Biochemist: The target is an acyl-CoA thioesterase from Cyanobacteriota.

Target sequence: MKNRRWIWFFSLICCSLLAFTSCSSSLDAIANLKAGAGKQFIVLGDSIAEGYGLAQTEAFPSVLSRQLGVPILNKGVSGDTTAMGLARLQKDVLAEEPWLVIVELGGNDFLRIIPIAETEQNLRQIITSIQDKKAIVVLLGINGGAFRGNYYELYQRLAKDTKSYLIPEIFKGILDDTRYRQDDVIHPNAAGQQLLADRIAKELQPLLAKATWPPALLKYKK

Starting minibinder: QTLAELEEEYNFFETLLATTKKAQRNKGKSNPAFAHFSEEQFDKFKEKLRTYRAEVKAEIKAV

In silico complex, binder last:
Amino acid sequence: MKNRRWIWFFSLICCSLLAFTSCSSSLDAIANLKAGAGKQFIVLGDSIAEGYGLAQTEAFPSVLSRQLGVPILNKGVSGDTTAMGLARLQKDVLAEEPWLVIVELGGNDFLRIIPIAETEQNLRQIITSIQDKKAIVVLLGINGGAFRGNYYELYQRLAKDTKSYLIPEIFKGILDDTRYRQDDVIHPNAAGQQLLADRIAKELQPLLAKATWPPALLKYKK
Amino acid sequence: QTLAELEEEYNFFETLLATTKKAQRNKGKSNPAFAHFSEEQFDKFKEKLRTYRAEVKAEIKAV
Repeated sequence: MKNRRWIWFFSLICCSLLAFTSCSSSLDAIANLKAGAGKQFIVLGDSIAEGYGLAQTEAFPSVLSRQLGVPILNKGVSGDTTAMGLARLQKDVLAEEPWLVIVELGGNDFLRIIPIAETEQNLRQIITSIQDKKAIVVLLGINGGAFRGNYYELYQRLAKDTKSYLIPEIFKGILDDTRYRQDDVIHPNAAGQQLLADRIAKELQPLLAKATWPPALLKYKK
Repeated sequence: QTLAELEEEYNFFETLLATTKKAQRNKGKSNPAFAHFSEEQFDKFKEKLRTYRAEVKAEIKAV
């Protein structure tokens, strides 16, 4: 019997590697990467982080915590704007001795038609206040889909100016796909929360590998 | 952008507009994203969504 060899293509890998290499080369500039300060890995966010309509164990901070093997403090509050997140920042984040904070805010600013300059100013103050505690900021870009460009530039500019770690377009392929969203199109379902957590975990791996971990969290590294 | 991607974007704005209208009838009580929306905020957001939907429709026609 004649056997045929199957030849298989690697062109998609090449494009992906180039993108990752570019992101990896910027890691050394991330503020507080080597500080190793604080005690807590925190998510500051809105209804997406809180897991609206789902069990708390299905919300992306809980899924991410299980994937990374690291305790994560979920400070998601449904309906929060960047102004509302800023107003509770001291109590919910700064008082908790942060090491690394994921910021997931801005979607409700879009819904409320808050001027983009106001959203930017509030996010900048959130980011810099966290960094003054010697914590790392991971910024989730809530651009793409319905946000059509100017939110993309906002998150890019914030990350560049503040030296925070941007995960861009975090909802791409989630809120624009009926398999991953609830009927309101603004909240992920359980599968969407899982995909969001998987994406964040993947993008965090090079950051977490280069970061100095605080003593309180060293036992979870690996 | 492909035609399929534009059609998905059009459907997203259609659905979000419908969700916003439903939330307005319920005065934001059933969806925390619309909590404390005034009638003016609902009306402005609906107009913004109609504008985006019209832009996507024009892009579909240009394909």

All structures and binding outcomes here are computed, not measured.

What do the binder mutations E9A and N31K do?

Structural biologist: E9, in helix 1, forms a salt bridge with target R148, and loop residue N31 hydrogen-bonds to target D184. Predicted affinity decreases sharply, and no reliable pose emerges. Alanine cannot keep the charge pair, and lysine may be too long for its site, but either could be responsible.

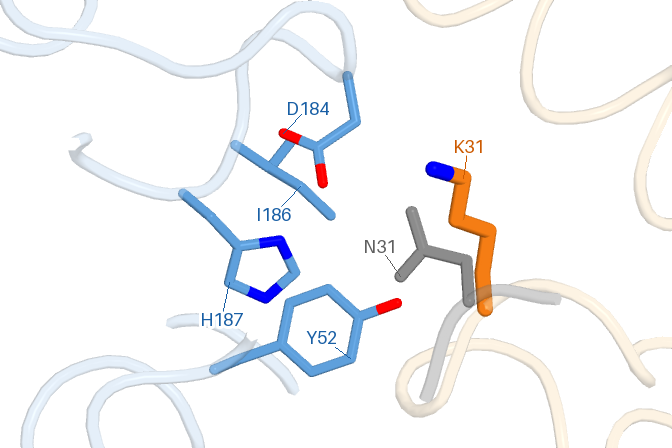
N31K near target Y52, D184, I186 and H187, with the old side chain gray, the new one orange and target residues blue. The close-ups each come from a single predicted structure, whose polar contacts are dashed; the discussion ignores those that don't recur across predictions.

Biochemist: Back on the starting design, what about A35I with F45I?

Structural biologist: A35 makes a backbone hydrogen bond to target R112, while F45, in helix 2, rests against target F110, L111 and I113. Computed binding goes far down. The placement is uncertain, though isoleucine's branching near the backbone may fit poorly at either site.

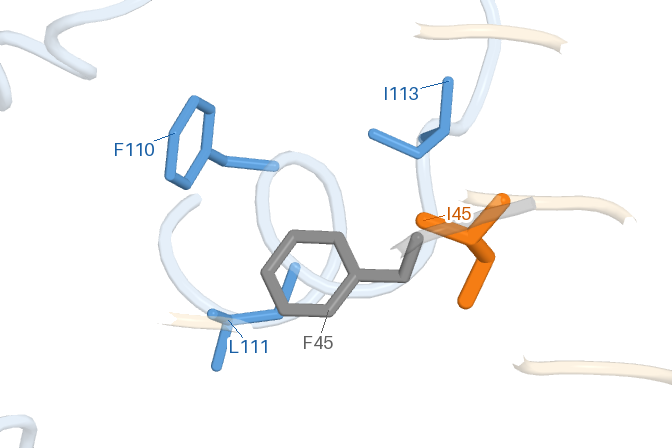
F45I beside target F110, L111 and I113.

Biochemist: And F13D with A33L?

Structural biologist: F13 lies against target A146 and R148; A33 grazes several target residues, including L111 and H187. This variant is much less likely to bind, by the model, and has no dependable pose. Aspartate may forfeit aromatic packing, and leucine may crowd the loop.

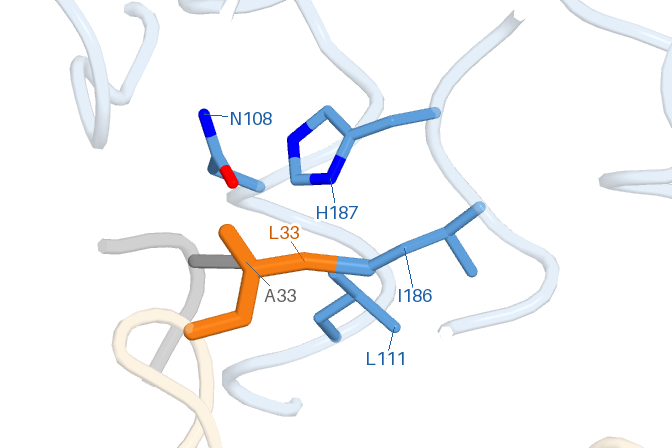
A33L among target N108, L111, I186 and H187.

Biochemist: How about L16K with F45I?

Structural biologist: L16 touches target V185, and F45 covers the hydrophobic patch around target L111. The pair is predicted to weaken binding greatly, leaving the pose unresolved. Burying lysine's charge could be costly, and F45I is suspect in both its rounds, though never isolated.

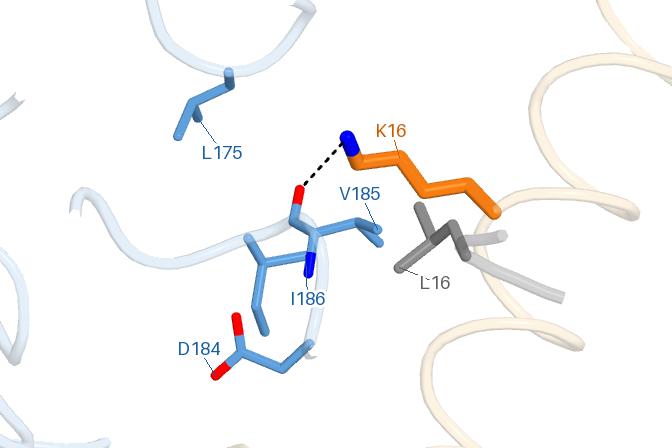
L16K near target L175, D184, V185 and I186.

Biochemist: What happens with F13Y and F34V?

Structural biologist: F13 contacts target A146 and R148, while loop residue F34 brushes target R112 and I186. Predicted affinity decreases. Y13 adds a hydrogen bond to target R148's backbone, but V34 has no lasting contact, and binder N31 and A35 lose their hydrogen bonds. Perhaps F34 helps shape the loop.

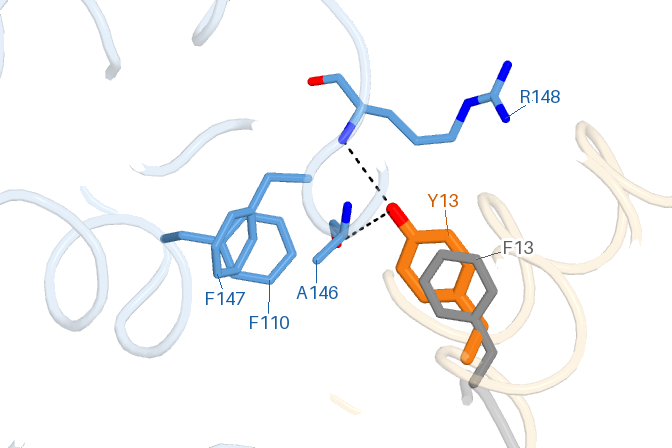
F13Y beside target F110, A146, F147 and R148.

Biochemist: And F37E with E59K?

Structural biologist: F37, in the loop, leans on target L111 and R112; E59, in helix 2, pairs with target R148. Computed binding goes down. E37 forms a salt bridge with target R112 but gives up the ring's packing, and K59 puts positive charge beside target R148. Those costs probably outweigh the new bridge.

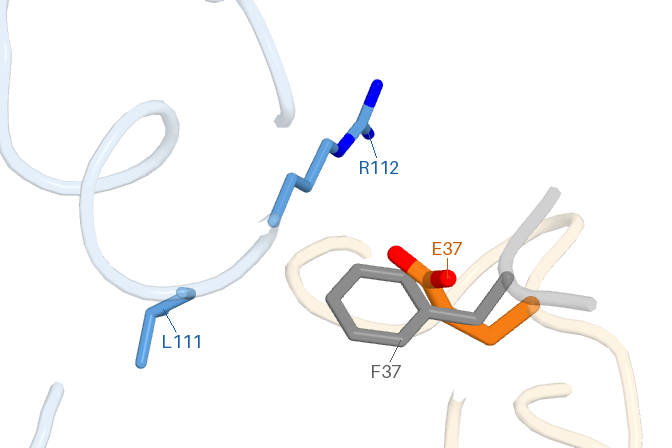
F37E beside target L111 and R112.

Biochemist: What about F12R with E59D?

Structural biologist: F12 nestles against target A146, L175 and V185, and E59 bridges to target R148. The combination is predicted to be damaging. Without a trustworthy pose, I can only suggest that arginine suits that nonpolar surface poorly, or that aspartate lacks reach.

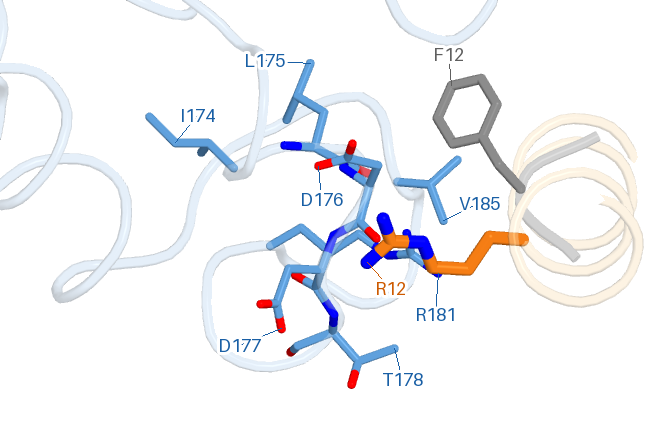
F12R laid onto the earlier design's pose, near target L175, D176, R181 and V185.

Biochemist: And F12P with F37R?

Structural biologist: Both rings cover hydrophobic surface, F12 around target L175 and F37 at target L111. Predicted affinity decreases steeply, with no clear docking arrangement. Proline probably disturbs helix 1, and arginine may repel target R112.

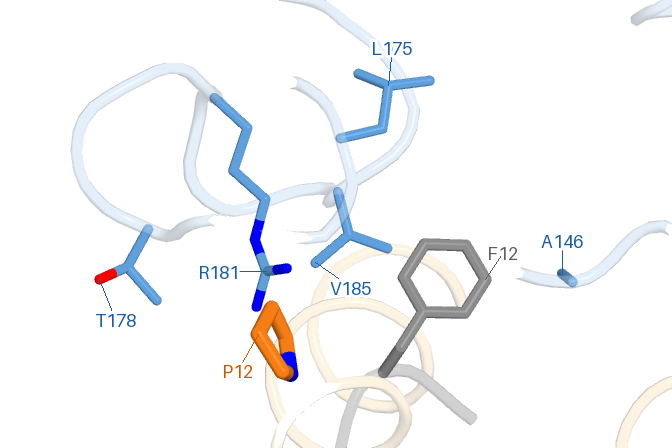
F12P laid onto the earlier design's pose, near target A146, L175 and V185.

Biochemist: What does F13Y do alongside F45L?

Structural biologist: F13 meets target A146 and R148, and F45 meets target F110, L111 and I113. Computed binding goes up substantially, making this the current lead. Y13 hydrogen-bonds to the backbones of target A146 and R148. L45 keeps only target L111, but binder L16 now reaches that residue too, and binder L49 reaches target F110. Tyrosine's hydroxyl may anchor helix 1 while the smaller leucine lets its neighbors settle closer; their contributions cannot be separated.

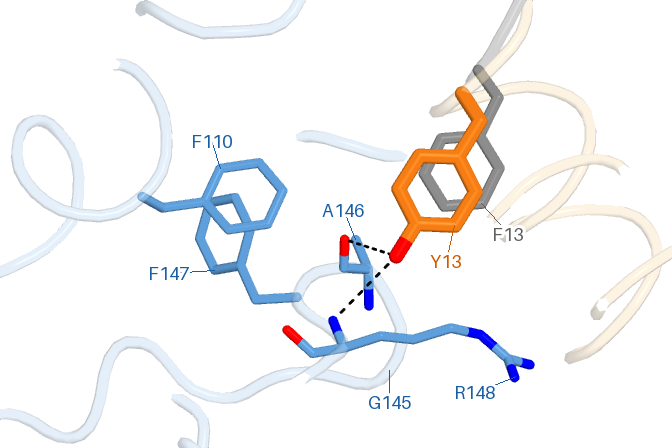
F13Y with target F110, G145, A146, F147 and R148.

Biochemist: Keeping both, what about Q41Y and K48R?

Structural biologist: In helix 2, Q41 skims target R112 and K48 rests on target I113. The variant is far less likely to bind, by the model. Y41 still makes little contact, while R48 lies against target F110 and I113 and hydrogen-bonds to the former's backbone. These contacts don't explain the drop.

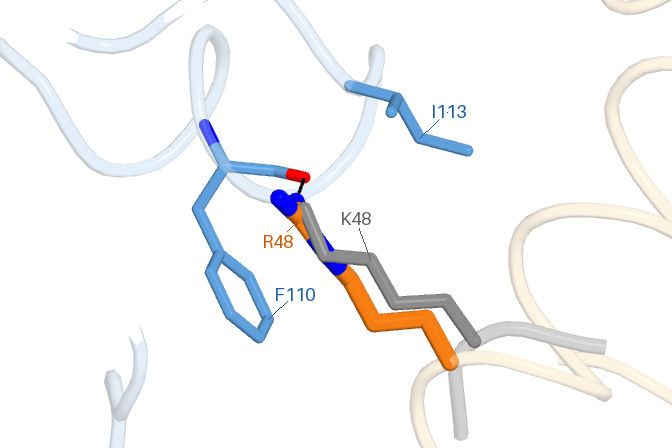
K48R beside target F110 and I113.

Biochemist: And Q1M with L49I on the current lead?

Structural biologist: Terminal Q1 hardly reaches target R148, whereas L49 sits against target F110. This is predicted to weaken binding markedly. Neither replacement holds a steady contact. Binder Y13 and A35 lose hydrogen bonds to target A146 and R112 respectively, and binder E55 loses its bridge to target R148. Isoleucine's shape may shift helix 2, though Q1M could contribute.

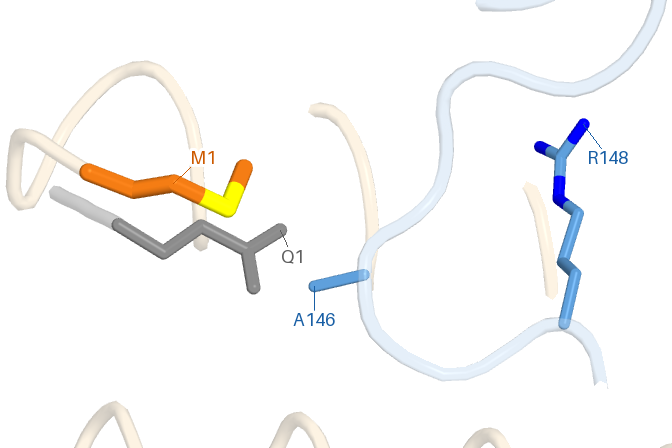
Q1M near target A146 and R148.

Biochemist: What about T15A with Q41L?

Structural biologist: T15 touches target V185, and Q41 only grazes target R112. Predicted affinity increases, so both mutations join the current lead. A15 retains its contact, L41 lies against target R112 and I113, and binder A33 gains a backbone hydrogen bond to target R112, although binder L16 leaves target V185. Leucine plausibly suits the isoleucine and the arginine's nonpolar stem, while alanine may stabilize helix 1.

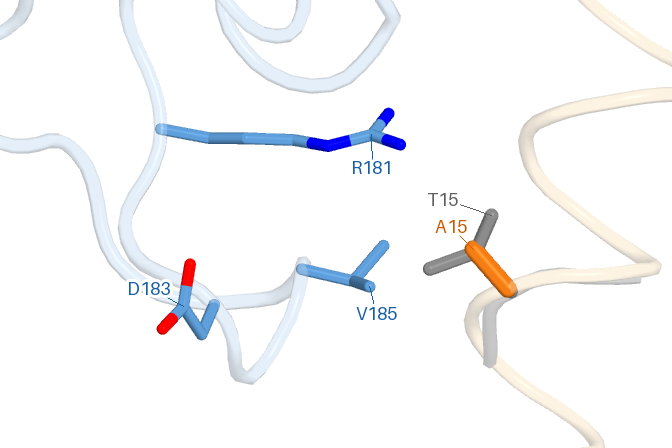
T15A near target R181, D183 and V185.

Biochemist: From there, E9D and L45Q?

Structural biologist: E9 touches target G145 and bridges to target R148; L45 contacts target L111 and I113. Computed binding goes down. The shorter D9 loses the bridge and sits near negatively charged target D176. Q45 keeps only target L111, and binder L49 and V56 lose their packing. Both charge repulsion and a polar group on a hydrophobic patch probably hurt.

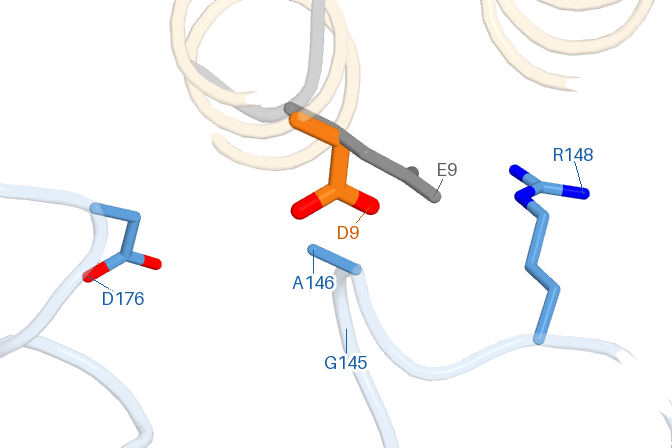
E9D among target G145, A146, R148 and D176.

Biochemist: And L45F with K48A?

Structural biologist: L45 sits on target L111 and I113. K48 now spans target F110 and I113, hydrogen-bonding to the former's backbone. The pair is predicted to be severely damaging. F45 touches all three, but A48 scarcely reaches the target, binder L49 loses its packing and binder A33 its hydrogen bond. The ring may prop the surfaces apart, compounding the loss of lysine.

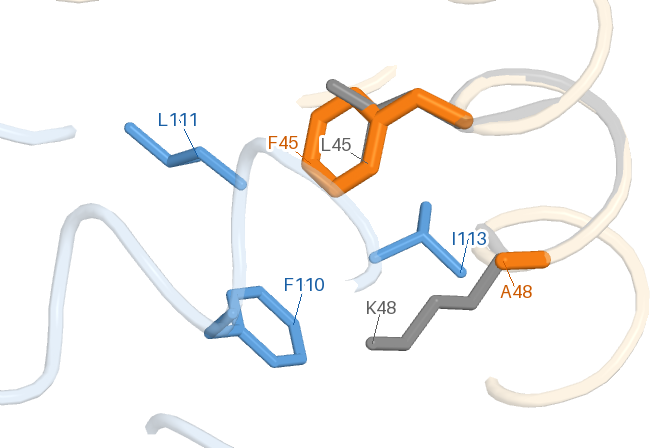
L45F and K48A beside target F110, L111 and I113.

Biochemist: What about N31H with K48R?

Structural biologist: N31 hydrogen-bonds to target D184, and K48 to target F110's backbone. The pair is predicted to be tolerated, with little change, so the current lead stays. Both bonds survive, and H31 adds packing against target D184 and I186, while binder S30 loses its backbone bond to target Y52. This hints that Q41Y drove the earlier loss with K48R, though the backgrounds differ.

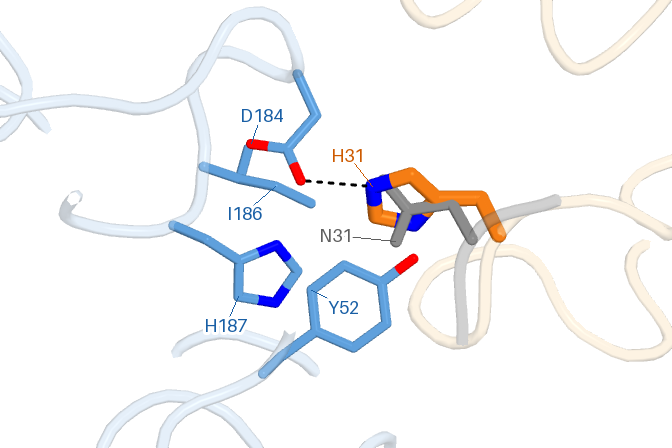
N31H near target Y52, D184, I186 and H187.

Biochemist: And A15I with L45Y?

Structural biologist: A15 meets target V185, and L45 meets target L111 and I113. Predicted affinity decreases greatly. No convincing pose remains, but both replacements are larger, so crowding is plausible.

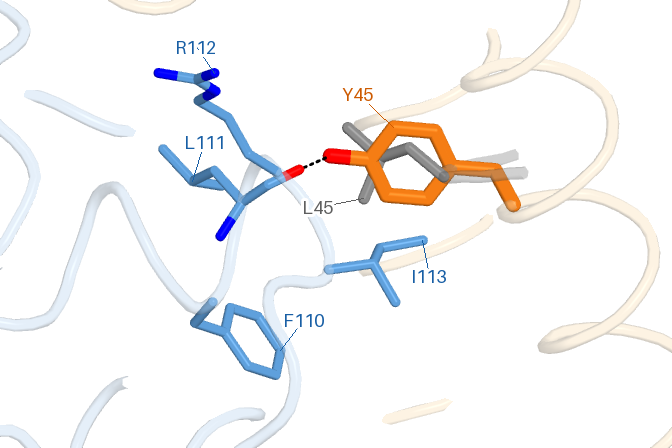
L45Y beside target F110, L111, R112 and I113.

Biochemist: Which design ranks highest overall?

Structural biologist: The one carrying F13Y, T15A, Q41L and F45L. It is far more likely to bind than the start, by the model, and its interface is confidently predicted.

Its sequence: QTLAELEEEYNFYEALLATTKKAQRNKGKSNPAFAHFSEELFDKLKEKLRTYRAEVKAEIKAV

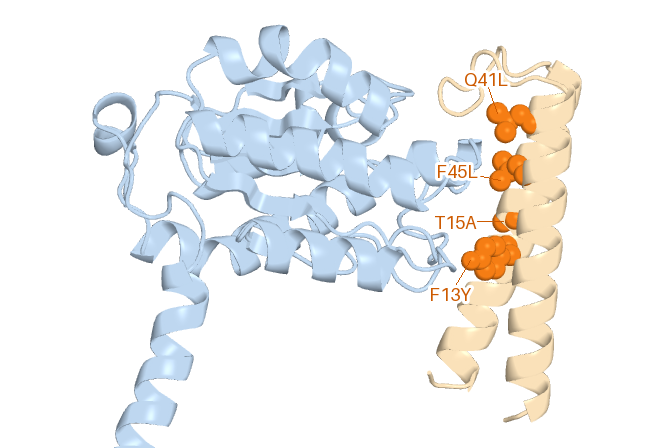
The whole final complex, with the target pale blue, the binder pale orange and side chains that differ from the start as orange spheres.

Biochemist: So what does this target want from a binder?

Structural biologist: The predictions favor surrounding target R148 with glutamates at binder positions 9, 55 and 59, plus a tyrosine at 13 that hydrogen-bonds to the target backbone. Along target F110 to I113, they favor binder F37 and Y52, leucines at 16, 41, 45 and 49, and lysine or arginine at 48. Binder F12 and a small residue at 15 cover the surface around target V185, while position 31 offers target D184 a hydrogen bond and the loop backbone engages target R112.

Because mutations come in pairs, individual warnings are tentative. The predictions argue against charges at binder positions 12, 13, 16 and 37, proline in helix 1, shortened or reversed glutamates near target R148, extra bulk at 33 or 35, and aromatic, polar or beta-branched replacements for the leucines at 41, 45 and 49.